The target was the ubiquitin-like protein ATG12 from Candida tenuis.

Target sequence: MFLDSLVHDEKITIRFKAVGSTPSVNPKIFKISSSSSVSVLIKFLCNRLKSKTIYVYISNSFQPNPDENLGQLYQMFGVNNELIINYCNSIAFG

Starting minibinder: SPSYSIDVDKYLNLPKVKKRLSKEQSKIVTKIVKEVDSKGIEDPEDYVVSQIEREGNLSDDKKLFLVKLILAILYGGDVDDVVNN

This is the structural model for those sequences.
Amino acid sequence: MFLDSLVHDEKITIRFKAVGSTPSVNPKIFKISSSSSVSVLIKFLCNRLKSKTIYVYISNSFQPNPDENLGQLYQMFGVNNELIINYCNSIAFG
Amino acid sequence: SPSYSIDVDKYLNLPKVKKRLSKEQSKIVTKIVKEVDSKGIEDPEDYVVSQIEREGNLSDDKKLFLVKLILAILYGGDVDDVVNN
């Protein structure tokens, strides 16, 4: 079935961590296809938080480009089998 | 603590979406989006596919359309890409 590619695609685990007073998101642990881009996370967070602008960071400072591949970021920056994504509704860390 | 929910009707009432859905298909989309949203489903892609695959009277093309539509709604994506493909 052509739907099988969505179920059987390699998944990575995202852990969302709110920065400062930014509201929590549910779920905080989010599994997504490794082929997805950062823009998908930004759109997901914007939708869940009813915000037009959400900034995402890795390692408390690095702001990935929206077109970057999550699977590659997971390989480079993953910790304990998770990619930690810091998010906030204002510019942080700079 | 406030509970945020996705406004599914916003997406389903778009003319290009509405004309491609039966009333029953709209109910299916609404049900699945609300379940993912309210239950904190950690793997939405897997959940959505498994729920749609269980719909016995849907063609493969319609199943693919519904999965793509639901994921666009869940991710806040552009439904124009879904309805034009």

All structures and binding outcomes here were computational predictions, and none was tested by experiment.

## Mutant 1: E42L and L74W

The binder's loop residue Glu42 packed against target Ile29 and paired its backbone with Lys31, while Leu74, in helix 5, made backbone hydrogen bonds to target Asn47 and Arg48. Given E42L and L74W, the mutant was expected to fall far short of the starting design in binding. No reliable pose emerged, leaving the cause uncertain, though tryptophan may have been too bulky.

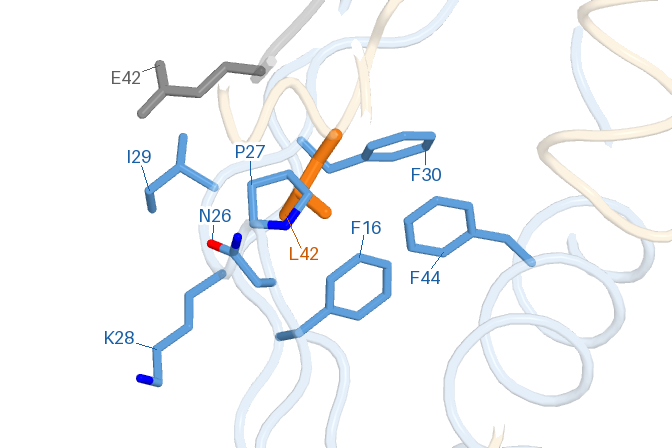
E42L overlaid on the earlier pose near target Ile29 and Phe30, with the old side chain gray, the new one orange and target residues blue. In every panel, a dashed line is a polar contact in that particular model; some don't hold up in repeat predictions, and the text doesn't count them.

## Mutant 2: E45G and D61L

Binder Glu45, in helix 4, formed a salt bridge with target Lys11 and a hydrogen bond with Ser33; Asp61, in helix 5, only grazed target Phe2. With E45G and D61L, predicted binding was worse than at the start. Gly45 merely brushed target Val7, and Leu61 found no steady partner. Losing the salt bridge probably hurt, and glycine also tends to weaken helices.

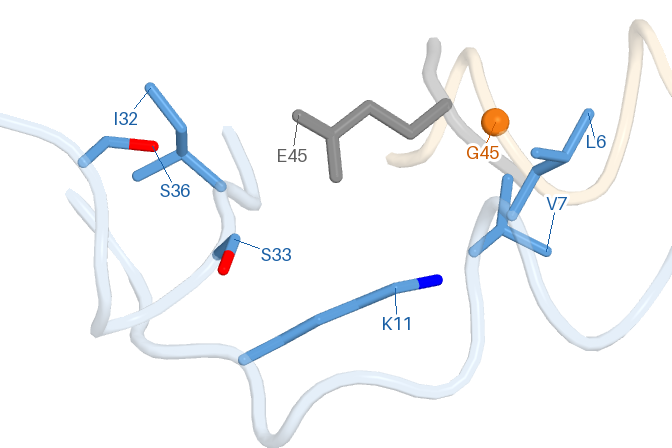
E45G beside target Val7, Lys11 and Ser33.

## Mutant 3: E42Y and L64V

E42Y replaced the glutamate lying against target Ile29, and L64V shortened a helix 5 residue that packed on target Phe2 and Leu3. Predicted affinity rose, making this the best design so far. Tyr42 kept the backbone pairing, lay across target Thr13, Ile29, Phe30 and Lys31, and hydrogen-bonded to Thr13. Val64 made only light contact, so the gain more likely came from tyrosine, whose flat ring and hydroxyl suit a partly polar strand surface.

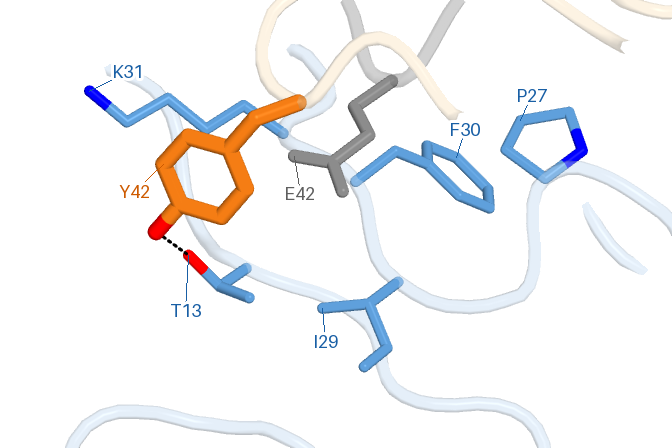
E42Y with target Thr13, Ile29, Phe30 and Lys31.

## Mutant 4: E45M and E53K

Binder Glu45 now contacted target Val7, Lys11 and Ser33. Glu53, also in helix 4, packed on target Leu3 but sat near the like-charged Asp4. Introduced together, E45M and E53K lowered predicted affinity relative to the best design so far. Lys53 formed a salt bridge with Asp4, but Met45 retained only Val7. Losing glutamate's polar contacts may have outweighed the new charge pair.

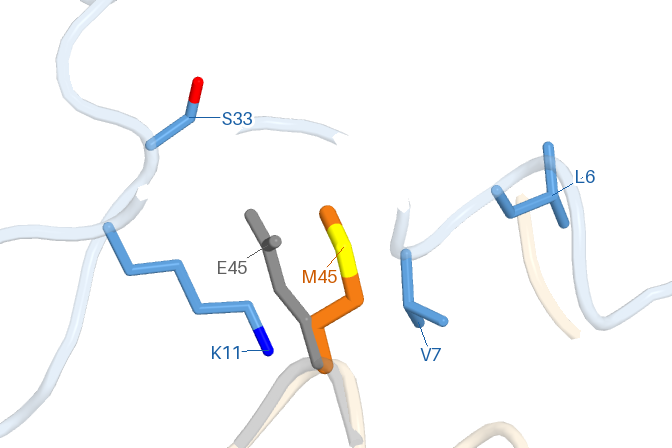
E45M near target Val7, Lys11 and Ser33.

## Mutant 5: G40K and V67I

The binder's loop residue Gly40 skimmed target Pro27 and Ile29, and Val67, in helix 5, rested on target Leu6. Given G40K and V67I, the mutant was expected to bind less well than the best design so far. Lys40 reached target Asn26 and Ile67 added Leu3, but binder Tyr4 lost its contacts with target Pro23 and Ser24. That rearrangement may have cost more than the added packing returned.

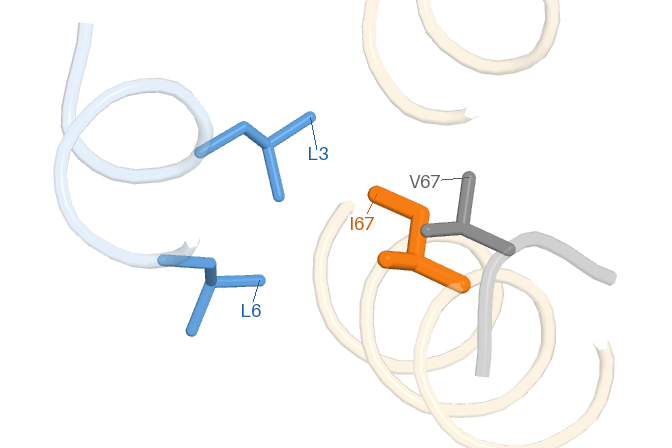
V67I beside target Leu3 and Leu6.

## Mutant 6: S3P and E53K

Binder Ser3, in the N-terminal loop, lightly touched target Ser24, Val25 and Asn26, while Glu53 still lay on target Leu3 near Asp4. The S3P and E53K mutant was judged a far better binder in the prediction and became the best design so far. Pro3 packed against that target loop, perhaps also stiffening the binder's tail. Lys53 again turned a likely repulsion into a salt bridge, this time with Glu45 intact. Either swap, or both, could have driven the gain.

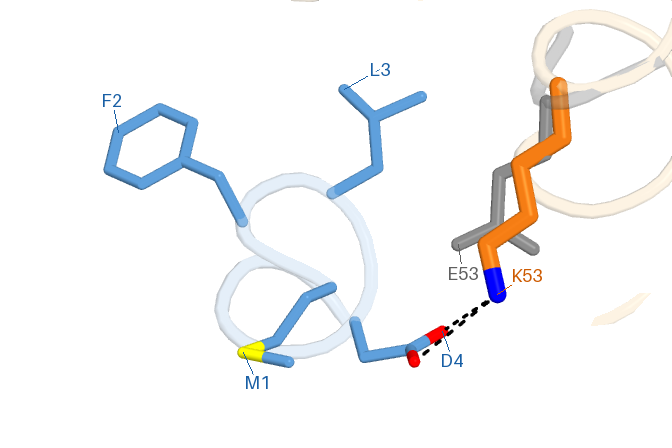
E53K beside target Leu3 and Asp4.

## Mutant 7: D46S and S50K

In the binder's helix 4, Asp46 brushed target Val7 and Lys11, and Ser50 had no lasting contact. With D46S and S50K, predicted affinity stayed about level with the best design so far, and neither swap was kept. Ser46 hydrogen-bonded to Lys11, while Lys50 found no partner, suggesting that these were forgiving positions.

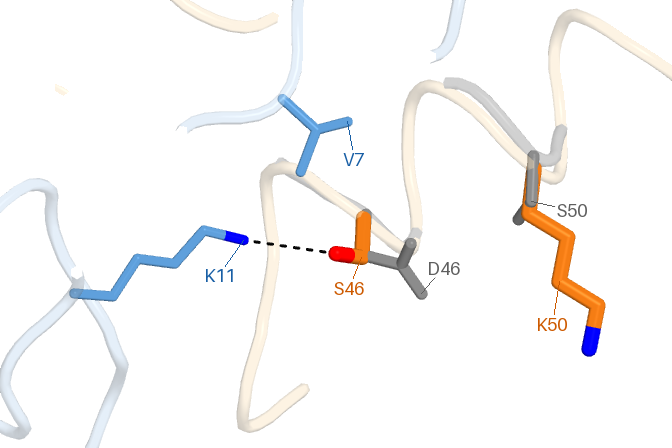
D46S and S50K, shown with target Val7 and Lys11.

## Mutant 8: I41V and I70M

The binder's loop residue Ile41 grazed target Ile29 and Phe30, whereas Ile70, in helix 5, made no steady target contact. Introducing I41V and I70M improved predicted affinity, and both were carried forward in the best design so far. Val41 remained a glancing contact and Met70 stayed off the target, so the contacts did not explain the gain.

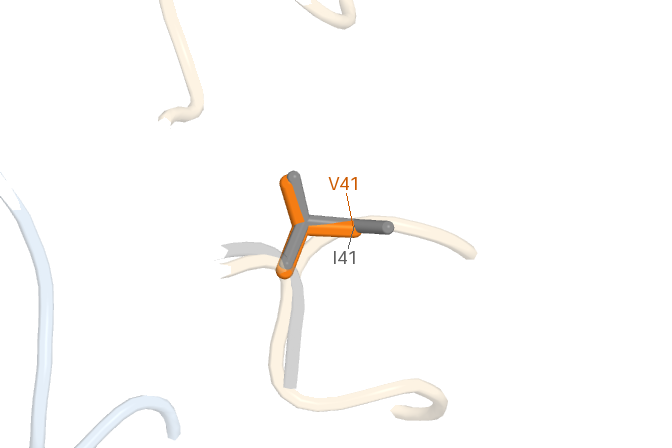
I41V, with no target residue close enough to be drawn.

## Mutant 9: D37W and K63M

Binder Asp37, in helix 3, lay against target Asn26, and Lys63, in helix 5, against target Leu3. Given D37W and K63M, binding was expected to fall far below the best design so far. Met63 kept Leu3, and Trp37 packed on target Arg48 and made a backbone hydrogen bond to Asn26. However, binder Pro3 lost its packing on the target loop, possibly displaced by the large indole.

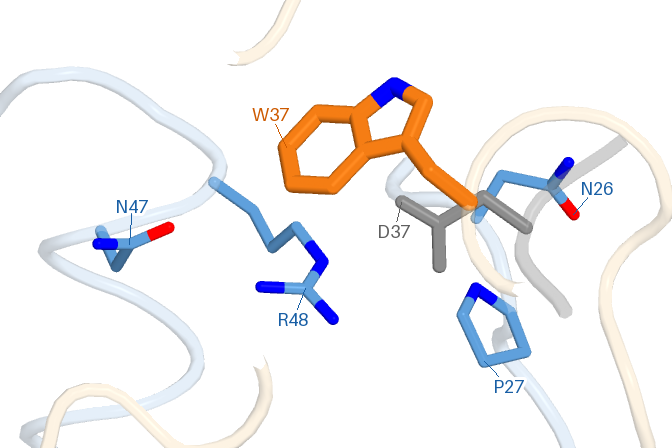
D37W near target Asn26 and Arg48.

## Mutant 10: P44S and Y75H

Binder Pro44, in helix 4, sat on target Phe30. Tyr75, in helix 5, packed against target Phe30 and Ile32 and hydrogen-bonded to the Lys31 backbone. Compared with the best design so far, the P44S and Y75H mutant was predicted to bind far worse. Ser44 lost steady contact, and His75 only skimmed target Val40 and Phe44. These more polar replacements probably left the hydrophobic patch around Phe30 poorly covered.

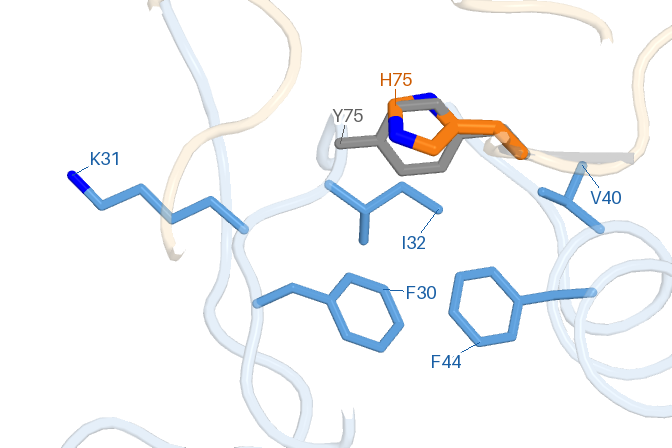
Y75H among target Phe30, Lys31, Ile32, Val40 and Phe44.

## Mutant 11: Y42G and D60E

Binder Tyr42 covered target Thr13, Ile29 and Lys31, and Asp60, in helix 5, packed on target Phe2. With Y42G and D60E, predicted affinity sank far below the best design so far. Gly42 kept only the backbone pairing with Lys31, and Glu60 traded Phe2 for a faint touch on Leu3. Backbone pairing alone seemed insufficient at position 42, although D60E may have shared the blame.

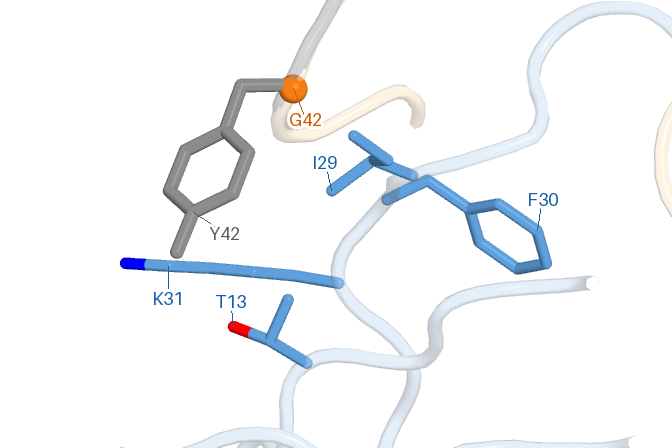
Y42G with target Thr13, Ile29 and Lys31.

## Mutant 12: Y4W and V67A

Binder Tyr4 packed on target Pro23, Arg48 and Leu49, and its backbone paired with Ser24 and Asn26; binder Val67 rested on target Leu6. Introducing Y4W and V67A weakened predicted binding relative to the best design so far. Trp4 lost Arg48 and the backbone pairing, and Ala67 barely reached Leu3 and Leu6. One side chain was plausibly too large for its site and the other too small.

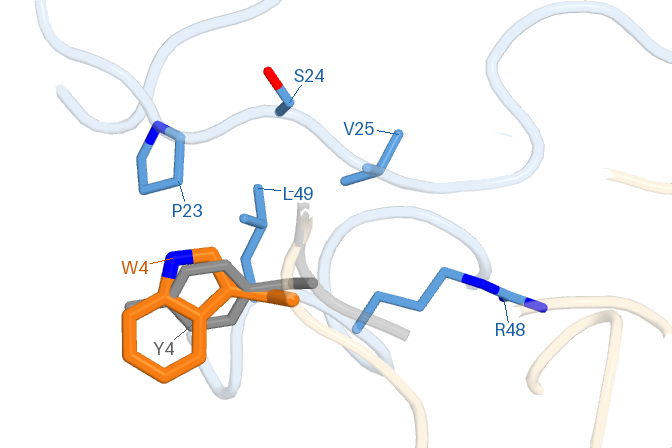
Y4W near target Pro23, Ser24, Arg48 and Leu49.

## Mutant 13: D37E and V67I

D37E lengthened the binder side chain lying on target Asn26, and V67I enlarged the one on target Leu6. The mutant was expected to bind far more weakly than the best design so far. Glu37 only grazed Asn26, and binder Tyr4 lost its backbone bonds to the target loop. Ile67 added Leu3, as in mutant 5, where Tyr4 had also slipped. Extra bulk there may have shifted the binder, though V67I was never tested alone.

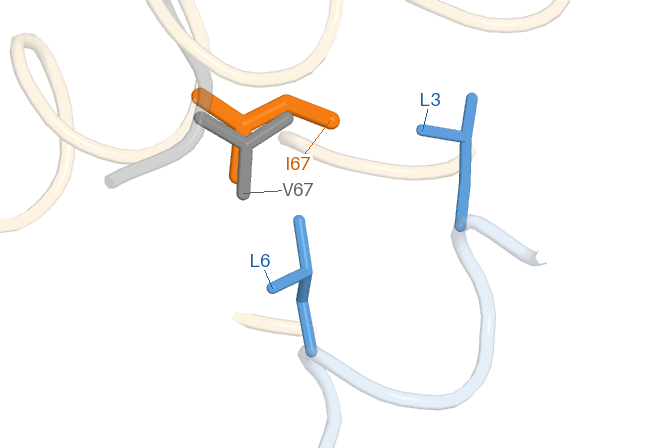
V67I with target Leu3 and Leu6.

## Mutant 14: G40A and Y42E

Binder Gly40 now had no steady target contact, while Tyr42 packed along the target strands and hydrogen-bonded to Thr13. Predicted binding with G40A and Y42E was far worse than for the best design so far. Ala40 brushed target Asn26 and Pro27. Glu42 kept Ile29 and the backbone pairing but lost Thr13, and binder Glu45 let go of target His8. This again pointed to the tyrosine's value, though the loop may also have needed glycine's flexibility.

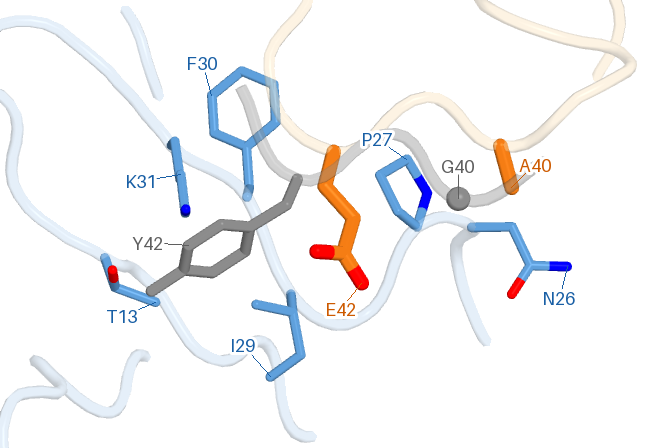
Y42E and G40A near target Thr13, Asn26, Pro27, Ile29 and Lys31.

## Mutant 15: L71A and L74P

In the binder's helix 5, Leu71 lightly touched target Leu6, and Leu74 made a backbone hydrogen bond to target Arg48. With L71A and L74P, predicted affinity dropped far below the best design so far. The mutant could not be placed with confidence. Proline may have distorted the helix, and alanine may have loosened the binder's own packing.

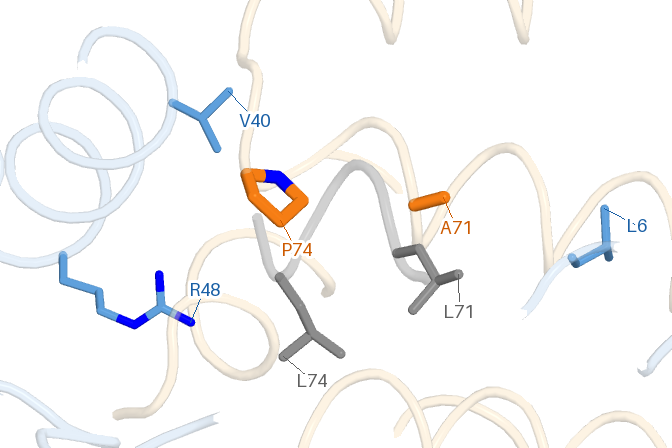
L74P and L71A overlaid on the earlier pose, with target Leu6, Val40 and Arg48.

## Mutant 16: V49M and L74A

Binder Val49, in helix 4, packed on target Leu3 and Val7, while Leu74 held its backbone bond to target Arg48. Introduced together, V49M and L74A left predicted affinity far below the best design so far. Met49 added target Asp4, but Ala74 lost the hydrogen bond, and the binder's N-terminal loop shed some packing. Every mutant replacing Leu74 fared far worse, suggesting that leucine helped position this backbone, although each carried another swap.

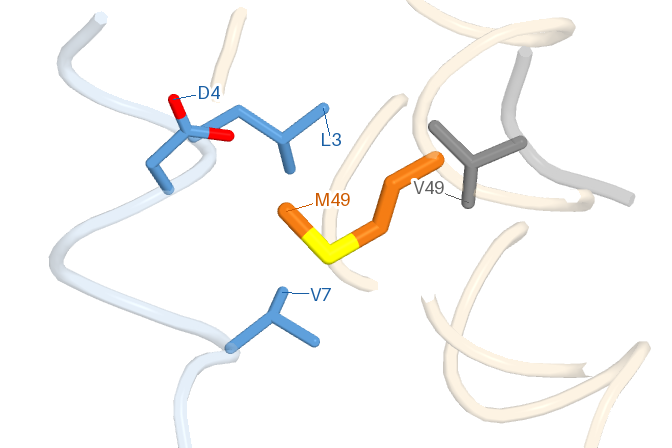
V49M beside target Leu3, Asp4 and Val7.

## What the predictions favored

The best design overall was mutant 8, carrying S3P, I41V, E42Y, E53K, L64V and I70M. It had a confidently modelled interface and was predicted to bind far better than the start.

Final sequence: SPPYSIDVDKYLNLPKVKKRLSKEQSKIVTKIVKEVDSKGVYDPEDYVVSQIKREGNLSDDKKVFLVKLMLAILYGGDVDDVVNN

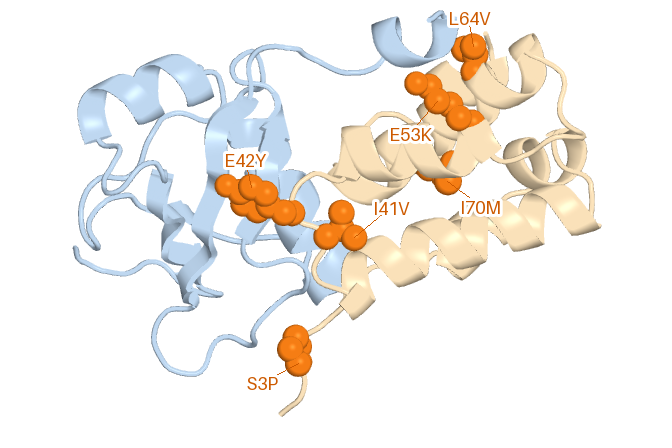
The final complex, with the target pale blue, the binder pale orange and the changed side chains as orange spheres.

Along the target's strands, the predictions favored tyrosine at binder position 42, combining backbone pairing to Lys31 with packing and a hydrogen bond to Thr13. They also favored the rings of binder Pro44 and Tyr75 over target Phe30. The target loop from Pro23 to Asn26 suited binder Pro3 and Tyr4, with compact Asp37 alongside, while binder Leu74 presented its backbone to target Arg48.

The target's hydrophobic N-terminal helix suited modest nonpolar side chains, such as binder Val49 and Val67. Nearby charges were best complemented, with binder Glu45 facing target Lys11 and binder Lys53 facing target Asp4.

Because swaps came in pairs, these preferences remained inferences. The predictions argued against removing the acid at binder position 45, stripping the rings from 42, 44 or 75, replacing Leu74, or adding bulk at 4, 37, 40 or 67, where any new contacts came with the loss of existing ones.